A glycine on one helix of the target, a DUF1292 domain-containing protein from an unclassified Ammoniphilus, leaves room for a nanobody's phenylalanine to lie among nonpolar side chains. All structures and binding effects here are computed, not measured, and may be mistaken.

Target: MLIAQKQYEKMAEGGSRRLFDFEGYRLLDAVDSEDHQSYILIDYDEDHFHSITLKEAYGLVAIYLSVQNGDVFEQTILDAIEQVIEKKTT

Starting nanobody: QVKLQESGGGLVQPGGSLRLSCASSVPVSSIFRIGWYRQAPGKQRELVAGILSKGTTGYADSVKGRFTISRDDAKNTVFLQMNSLTTEDTAVYYCNALLYLGDDFNFYWGQGTQVTVSS

Predicted starting complex, target first:
Amino acid sequence: MLIAQKQYEKMAEGGSRRLFDFEGYRLLDAVDSEDHQSYILIDYDEDHFHSITLKEAYGLVAIYLSVQNGDVFEQTILDAIEQVIEKKTT
Amino acid sequence: QVKLQESGGGLVQPGGSLRLSCASSVPVSSIFRIGWYRQAPGKQRELVAGILSKGTTGYADSVKGRFTISRDDAKNTVFLQMNSLTTEDTAVYYCNALLYLGDDFNFYWGQGTQVTVSS
Repeated sequence: MLIAQKQYEKMAEGGSRRLFDFEGYRLLDAVDSEDHQSYILIDYDEDHFHSITLKEAYGLVAIYLSVQNGDVFEQTILDAIEQVIEKKTT
Repeated sequence: QVKLQESGGGLVQPGGSLRLSCASSVPVSSIFRIGWYRQAPGKQRELVAGILSKGTTGYADSVKGRFTISRDDAKNTVFLQMNSLTTEDTAVYYCNALLYLGDDFNFYWGQGTQVTVSS
């Protein structure tokens, strides 16, 4: 879900941890001031912030590690990120 | 559950060709990524070729120019055309599907098909 920069700032007030960086994208594990956890995907080229689910975040991390191990091609993580960003209403 | 069935393996002479198939229990158009892998005796499994839902393909350097991955949505099947085969291509070949369902990415493996290149 695309979120405003102000909303991102509130979600990360308690701190954040970088899970990975890849090709202008960053995935964060963030906490707000009430210790609620969120996963935030940052698109630095578009200056966009996306709140994503725990399952999506873990899935992207697993794909990223598979790219780093040579088990899938680099385009796989880029397309996976785009797939998560291009969310369908469910 | 997603099920993958490889076929088309067999015995072939060096310089020959084979076409492997990976049939899917779900529409291949709904699969985010399909990859072909191979494992030779005493070696680790290696990526051979991949095709993404948007049509982008990639190949390992060892097969580039000789192998072609493709998909046929009407047949619900992904193919690996293998040309100019050598004994170094002898392995069990596996297909693997990556799906994005219910906010979850999952990998599914086929059982494999044996390819033997021998004179």

Numbering runs sequentially along each chain, not by an antibody scheme. That glycine is the target's G59, covered by F105 in the binder's CDR3 loop. Mutations always belong to the binder and their contact partners to the target. Each variant is made from, and compared with, the best design so far.

## Variant 1: Three aromatics and a glycine

F32Y, Y100N, G102L and F105Y come together. F32 rests on D79 and A80, Y100 hydrogen-bonds to E56, G102 grazes K55, and F105 covers G59, L60, I63, A80 and V84. The predicted verdict is detrimental. No reliable placement emerges, so the cause is unclear, though F105Y would bring a hydroxyl toward a nonpolar patch.

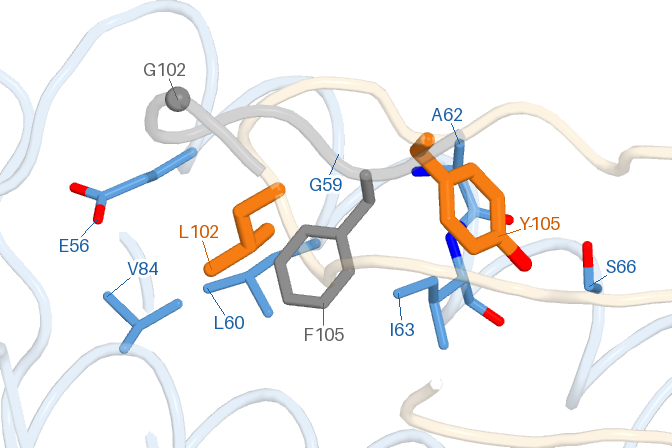
F105Y and G102L are overlaid on the earlier pose near target E56, G59 and I63, with old side chains gray, new ones orange and target residues blue. These views use one predicted model apiece and draw its polar contacts as dashes; the text follows the consensus of the predictions, so the two can differ.

## Variant 2: Positions 52 and 103

L52N changes a CDR2 leucine lying against Q75, T76 and D79. D103V changes an aspartate that pairs backbone to backbone with E56, despite their like charges. The variant is predicted to lose affinity. Its docking is uncertain, so neither mutation can be singled out.

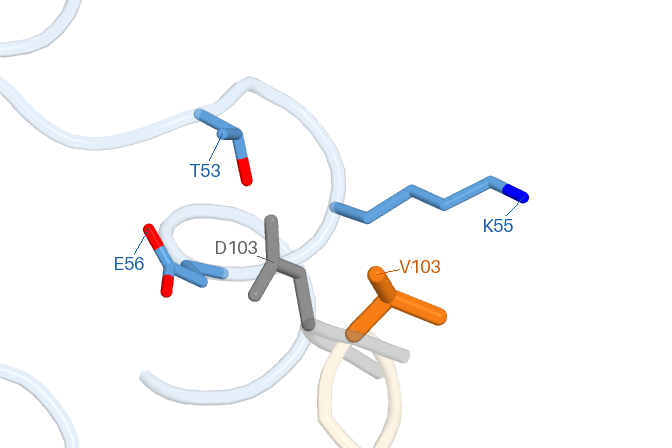
D103V is shown with target T53, K55 and E56.

## Variant 3: An arginine and the CDR3 turn

R33N shortens a CDR1 side chain touching V72 and T76, while G102Y and D103Q alter residues beside K55 and E56. With these, the binder is expected to hold the target less firmly. N33 hydrogen-bonds to T76, but Y102 finds no lasting partner and Q103 loses the backbone pairing with E56, which may outweigh the charge relief.

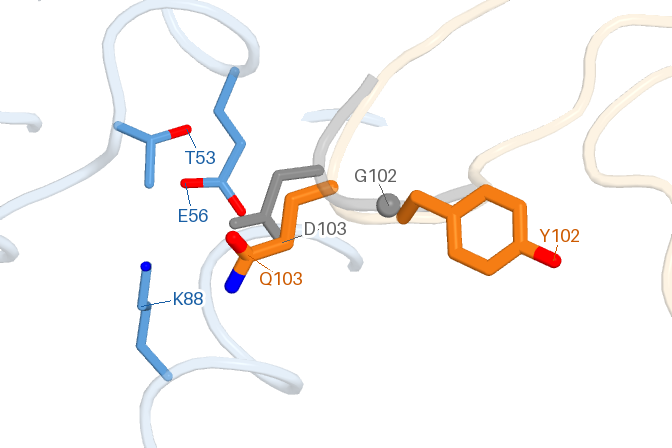
D103Q and G102Y are shown with target T53, E56 and K88.

## Variant 4: Proline, isoleucine and asparagine

F32P, L98I and D103N replace residues contacting D79 and A80, I63, and E56, respectively. Swapped in, they severely impair predicted binding. The complex cannot be modelled with confidence; proline and a β-branched side chain could each restrict the loop shapes available.

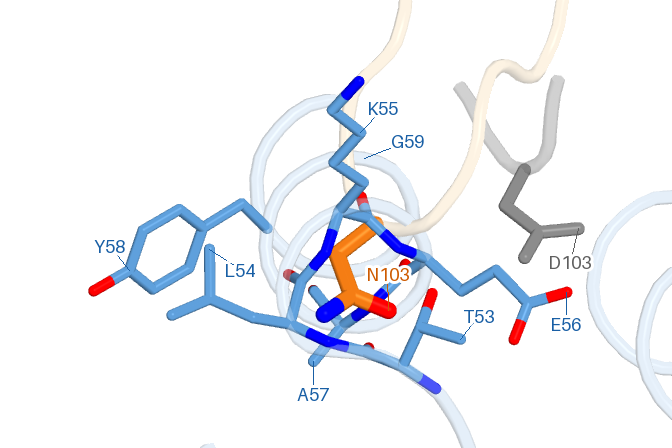
D103N is overlaid on the earlier pose near target T53, K55 and E56.

## Variant 5: Across all three loops

R33V and L52N change two residues resting on T76. L99D changes one without a steady partner, and D104E lengthens one touching K55. The set is predicted to enhance affinity and is carried forward.

V33 only brushes T76, but N52 hydrogen-bonds to D79 and E104 forms a salt bridge with K55, plausibly through its longer reach. L52N also appeared in variant 2, so a combination's fate need not reflect each member's worth.

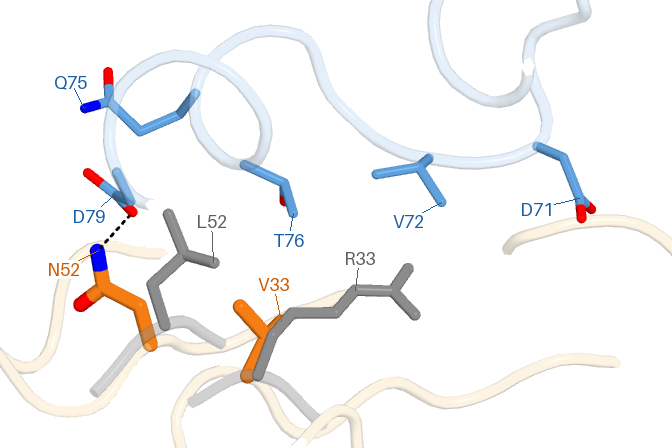
L52N and R33V are shown with target V72, Q75, T76 and D79.

## Variant 6: Tryptophan and serine

G58W enlarges a glycine grazing F73. D103S removes an aspartate that now also forms a salt bridge with K87. Computed affinity is badly compromised. W58 reaches F73 and Q75, but the binder's R45 and L47 lose D71, and S103 loses both the bridge and the E56 backbone pairing. The bulky ring may displace the framework.

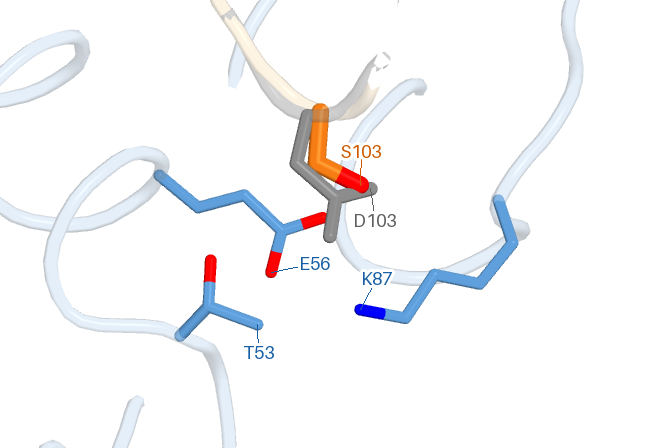
D103S is shown with target T53, E56 and K87.

## Variant 7: Moving acidic groups

F32E and L98D put acids where side chains meet D79, A80, Q83 and I63, while D103G removes the acid beside E56. The predicted effect is strongly detrimental. No dependable pose results, but repulsion from D79 and burial of charge against I63 are plausible costs.

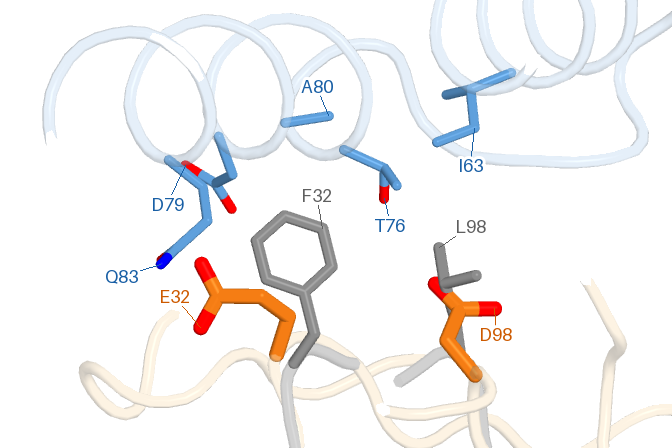
F32E and L98D are overlaid on the earlier pose near target I63, D79, A80 and Q83.

## Variant 8: The edge of the interface

I34V, S53R and L101A change three residues lacking steady target contacts. The variant gains predicted affinity and becomes the best design so far. R53 hydrogen-bonds to Q83, A101 brushes T90, and V34 stays out of contact. The binder's F107 picks up V72 while F105 loses L60. Arginine's reach may help, though it is not tested alone.

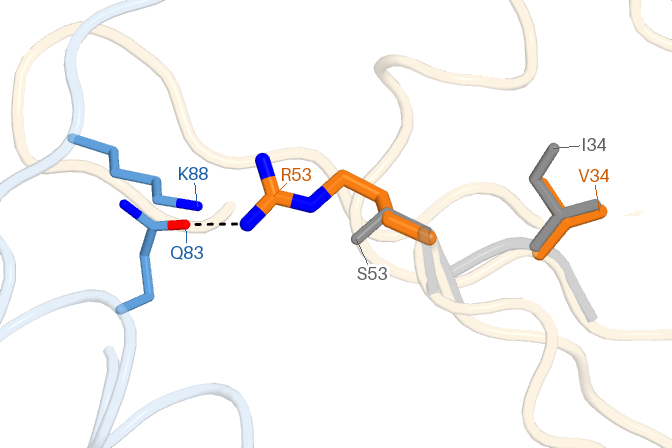
S53R and I34V are shown with target Q83 and K88.

## Variant 9: Around the target's Q83

R53I and Y100H replace hydrogen-bond partners of Q83 and E56, respectively, and Y59N shrinks a residue grazing F73. The modelled binder holds the target less firmly. I53 loses contact, and H100 bonds to Q83 instead of E56, so two polar links become one, a possible explanation.

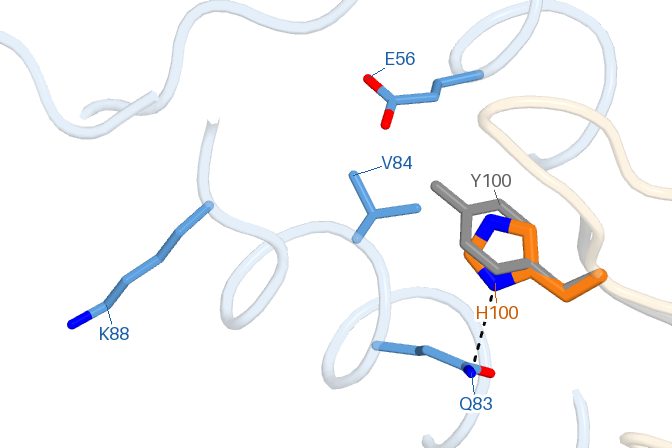
Y100H is shown with target E56, Q83, V84 and K88.

## Variant 10: Along the helix carrying D79

F32V shrinks the residue over D79, A80 and Q83, while N52V and R53W replace hydrogen-bond partners of D79 and Q83. These changes sharply impair predicted binding. The pose is unresolved; a more hydrophobic CDR2 may poorly suit this polar stretch.

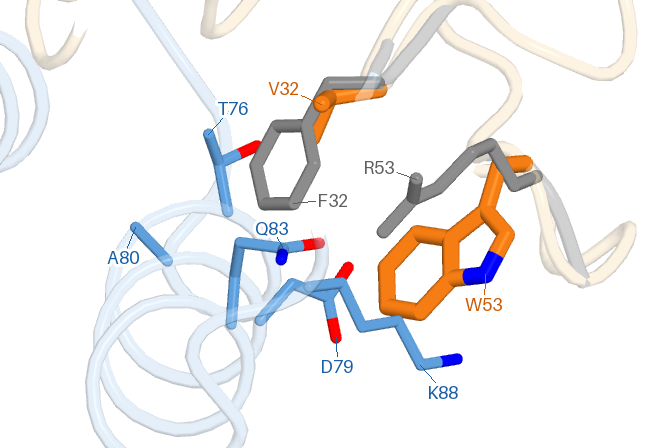
F32V and R53W are overlaid on the earlier pose near target D79, A80 and Q83.

## Variant 11: Two aliphatic substitutions

F32L replaces the same ring over D79, A80 and Q83, and A101V enlarges the residue brushing T90. The pair is predicted to enhance affinity greatly and is kept.

L32 retains all three partners, while V101 has none steadily. Nearby, the binder's Y100 adds V84 and K87, G102 hydrogen-bonds through its backbone to K87, and D103 no longer crowds the charge of E56. CDR3 appears to seat better, although either mutation could be responsible.

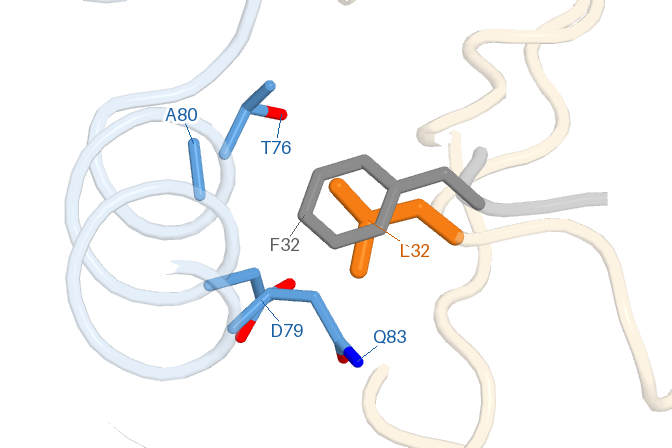
F32L is shown with target T76, D79, A80 and Q83.

## Variant 12: Longer polar side chains

L32R replaces that leucine, and G102Q replaces the glycine bonded to K87. Expected affinity falls steeply. R32 bonds to Q83 but leaves D79 and A80, and the binder's R53 loses Q83. Q102 gives up K87, suggesting that this turn favors glycine's flexibility, consistent with variants 1 and 3.

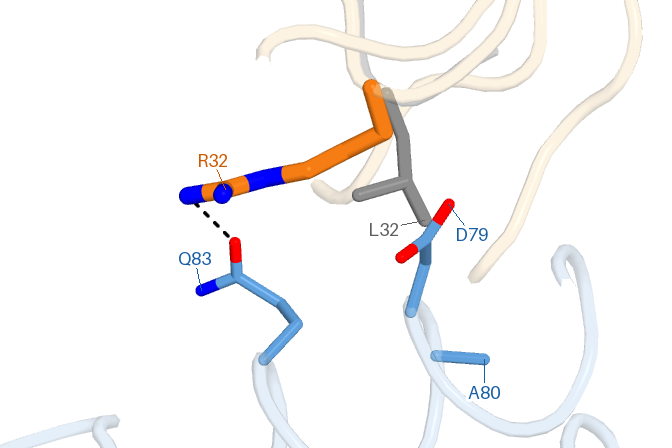
L32R is shown with target D79, A80 and Q83.

## Variant 13: CDR2 and the central rings

T56I and G58S alter residues grazing Q75 and F73. Y100F removes the hydroxyl bonded to E56, and F105V shrinks the ring over G59. The predicted verdict is heavily detrimental. I56 and S58 make closer contact, but V105 keeps only G59 and I63. F100 shifts into the nonpolar patch and loses E56, suggesting that the two rings have distinct jobs.

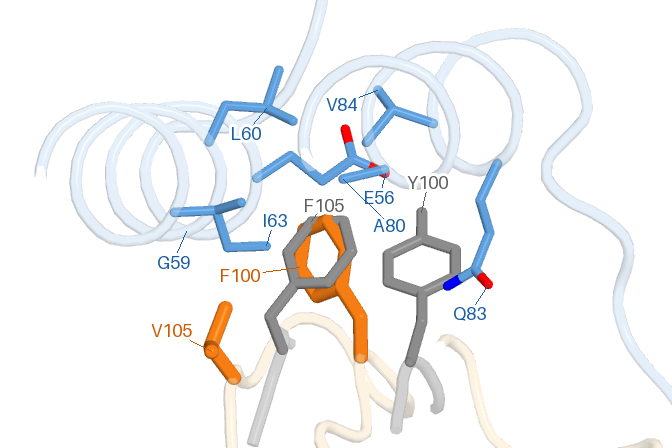
Y100F and F105V are shown with target E56, G59, I63, A80 and V84.

## Variant 14: Larger rings and an amide

N52H, Y100W, E104N and F105Y change the partners of D79, E56, K55 and the G59 patch. The variant loses much of its predicted affinity. H52 bonds to T76, but N104 loses K55. W100 occupies the patch without hydrogen-bonding to E56, leaving Y105 on A62 and I63. Extra contacts apparently cannot compensate for this rearrangement and the lost salt bridge.

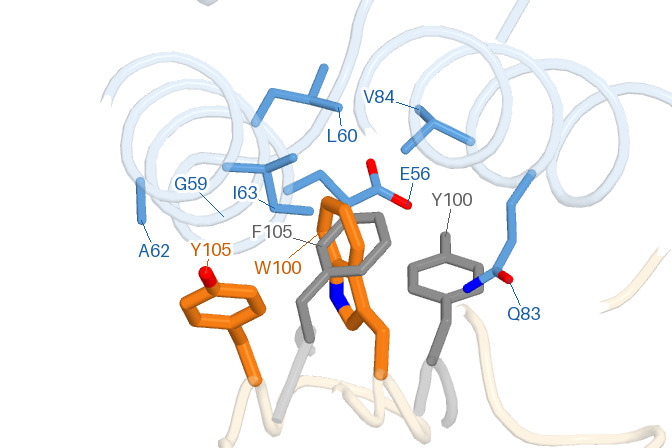
Y100W and F105Y are shown with target E56, G59, A62, I63 and V84.

## Variant 15: Beside the target's F73

G50P, G58Y and Y59K change residues that skim F73, and L98Q makes the partner of I63 polar. The binder is predicted to hold the target far less firmly. Without a trustworthy pose, a distorted CDR2 and poorer nonpolar packing are only possibilities.

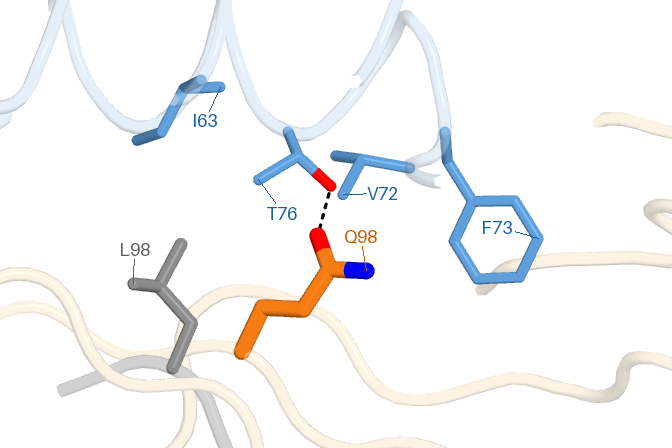
L98Q is shown with target I63, V72, F73 and T76.

## Variant 16: Adjusting side-chain length

V33I enlarges the residue on T76, E104D shortens the partner of K55, and N106L changes one without steady contact. Together they weaken modelled binding. I33 keeps T76, L106 stays out of contact, and D104 retains the salt bridge but loses its packing. The binder's D103 also loses its backbone pairing with E56, suggesting a shifted CDR3.

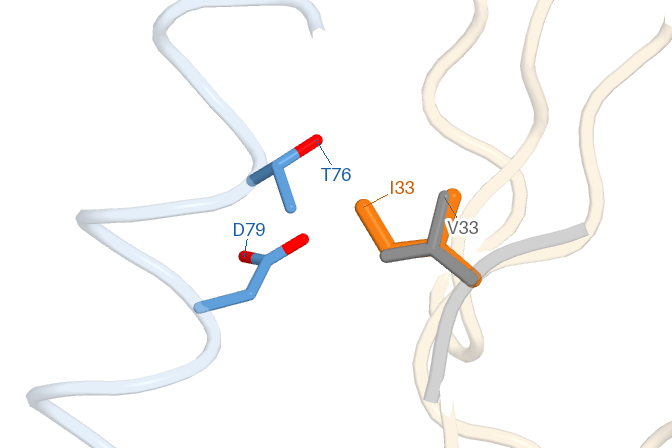
V33I is shown with target T76 and D79.

## What this target wants

The best design overall is variant 11, with a confidently modelled interface and much stronger predicted binding than the start. It carries F32L, R33V, I34V, L52N, S53R, L99D, L101V and D104E.

Final nanobody: QVKLQESGGGLVQPGGSLRLSCASSVPVSSILVVGWYRQAPGKQRELVAGINRKGTTGYADSVKGRFTISRDDAKNTVFLQMNSLTTEDTAVYYCNALDYVGDEFNFYWGQGTQVTVSS

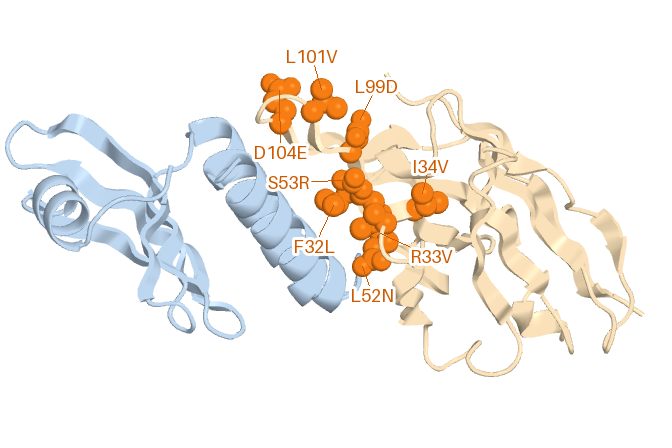
The final complex shows the target in pale blue, the binder in pale orange and side chains differing from the start as orange spheres.

The predictions favor a nonpolar center: binder F105 over the target's G59 patch, L98 against I63, and L32 against A80. Polar partners surround it, with binder Y100 bonding to E56, E104 to K55, N52 to D79, R53 to Q83 and K54 to E82. Binder G102 and D103 supply backbone bonds to K87 and E56, while framework Y37 and L47 hold the target's D71–F73 loop.

They disfavor charge at binder position 32, polar residues at 98, bulk at 58 and 102, and replacement of Y100, D103 or F105. Because every variant combines mutations, these preferences remain inferences about individual positions.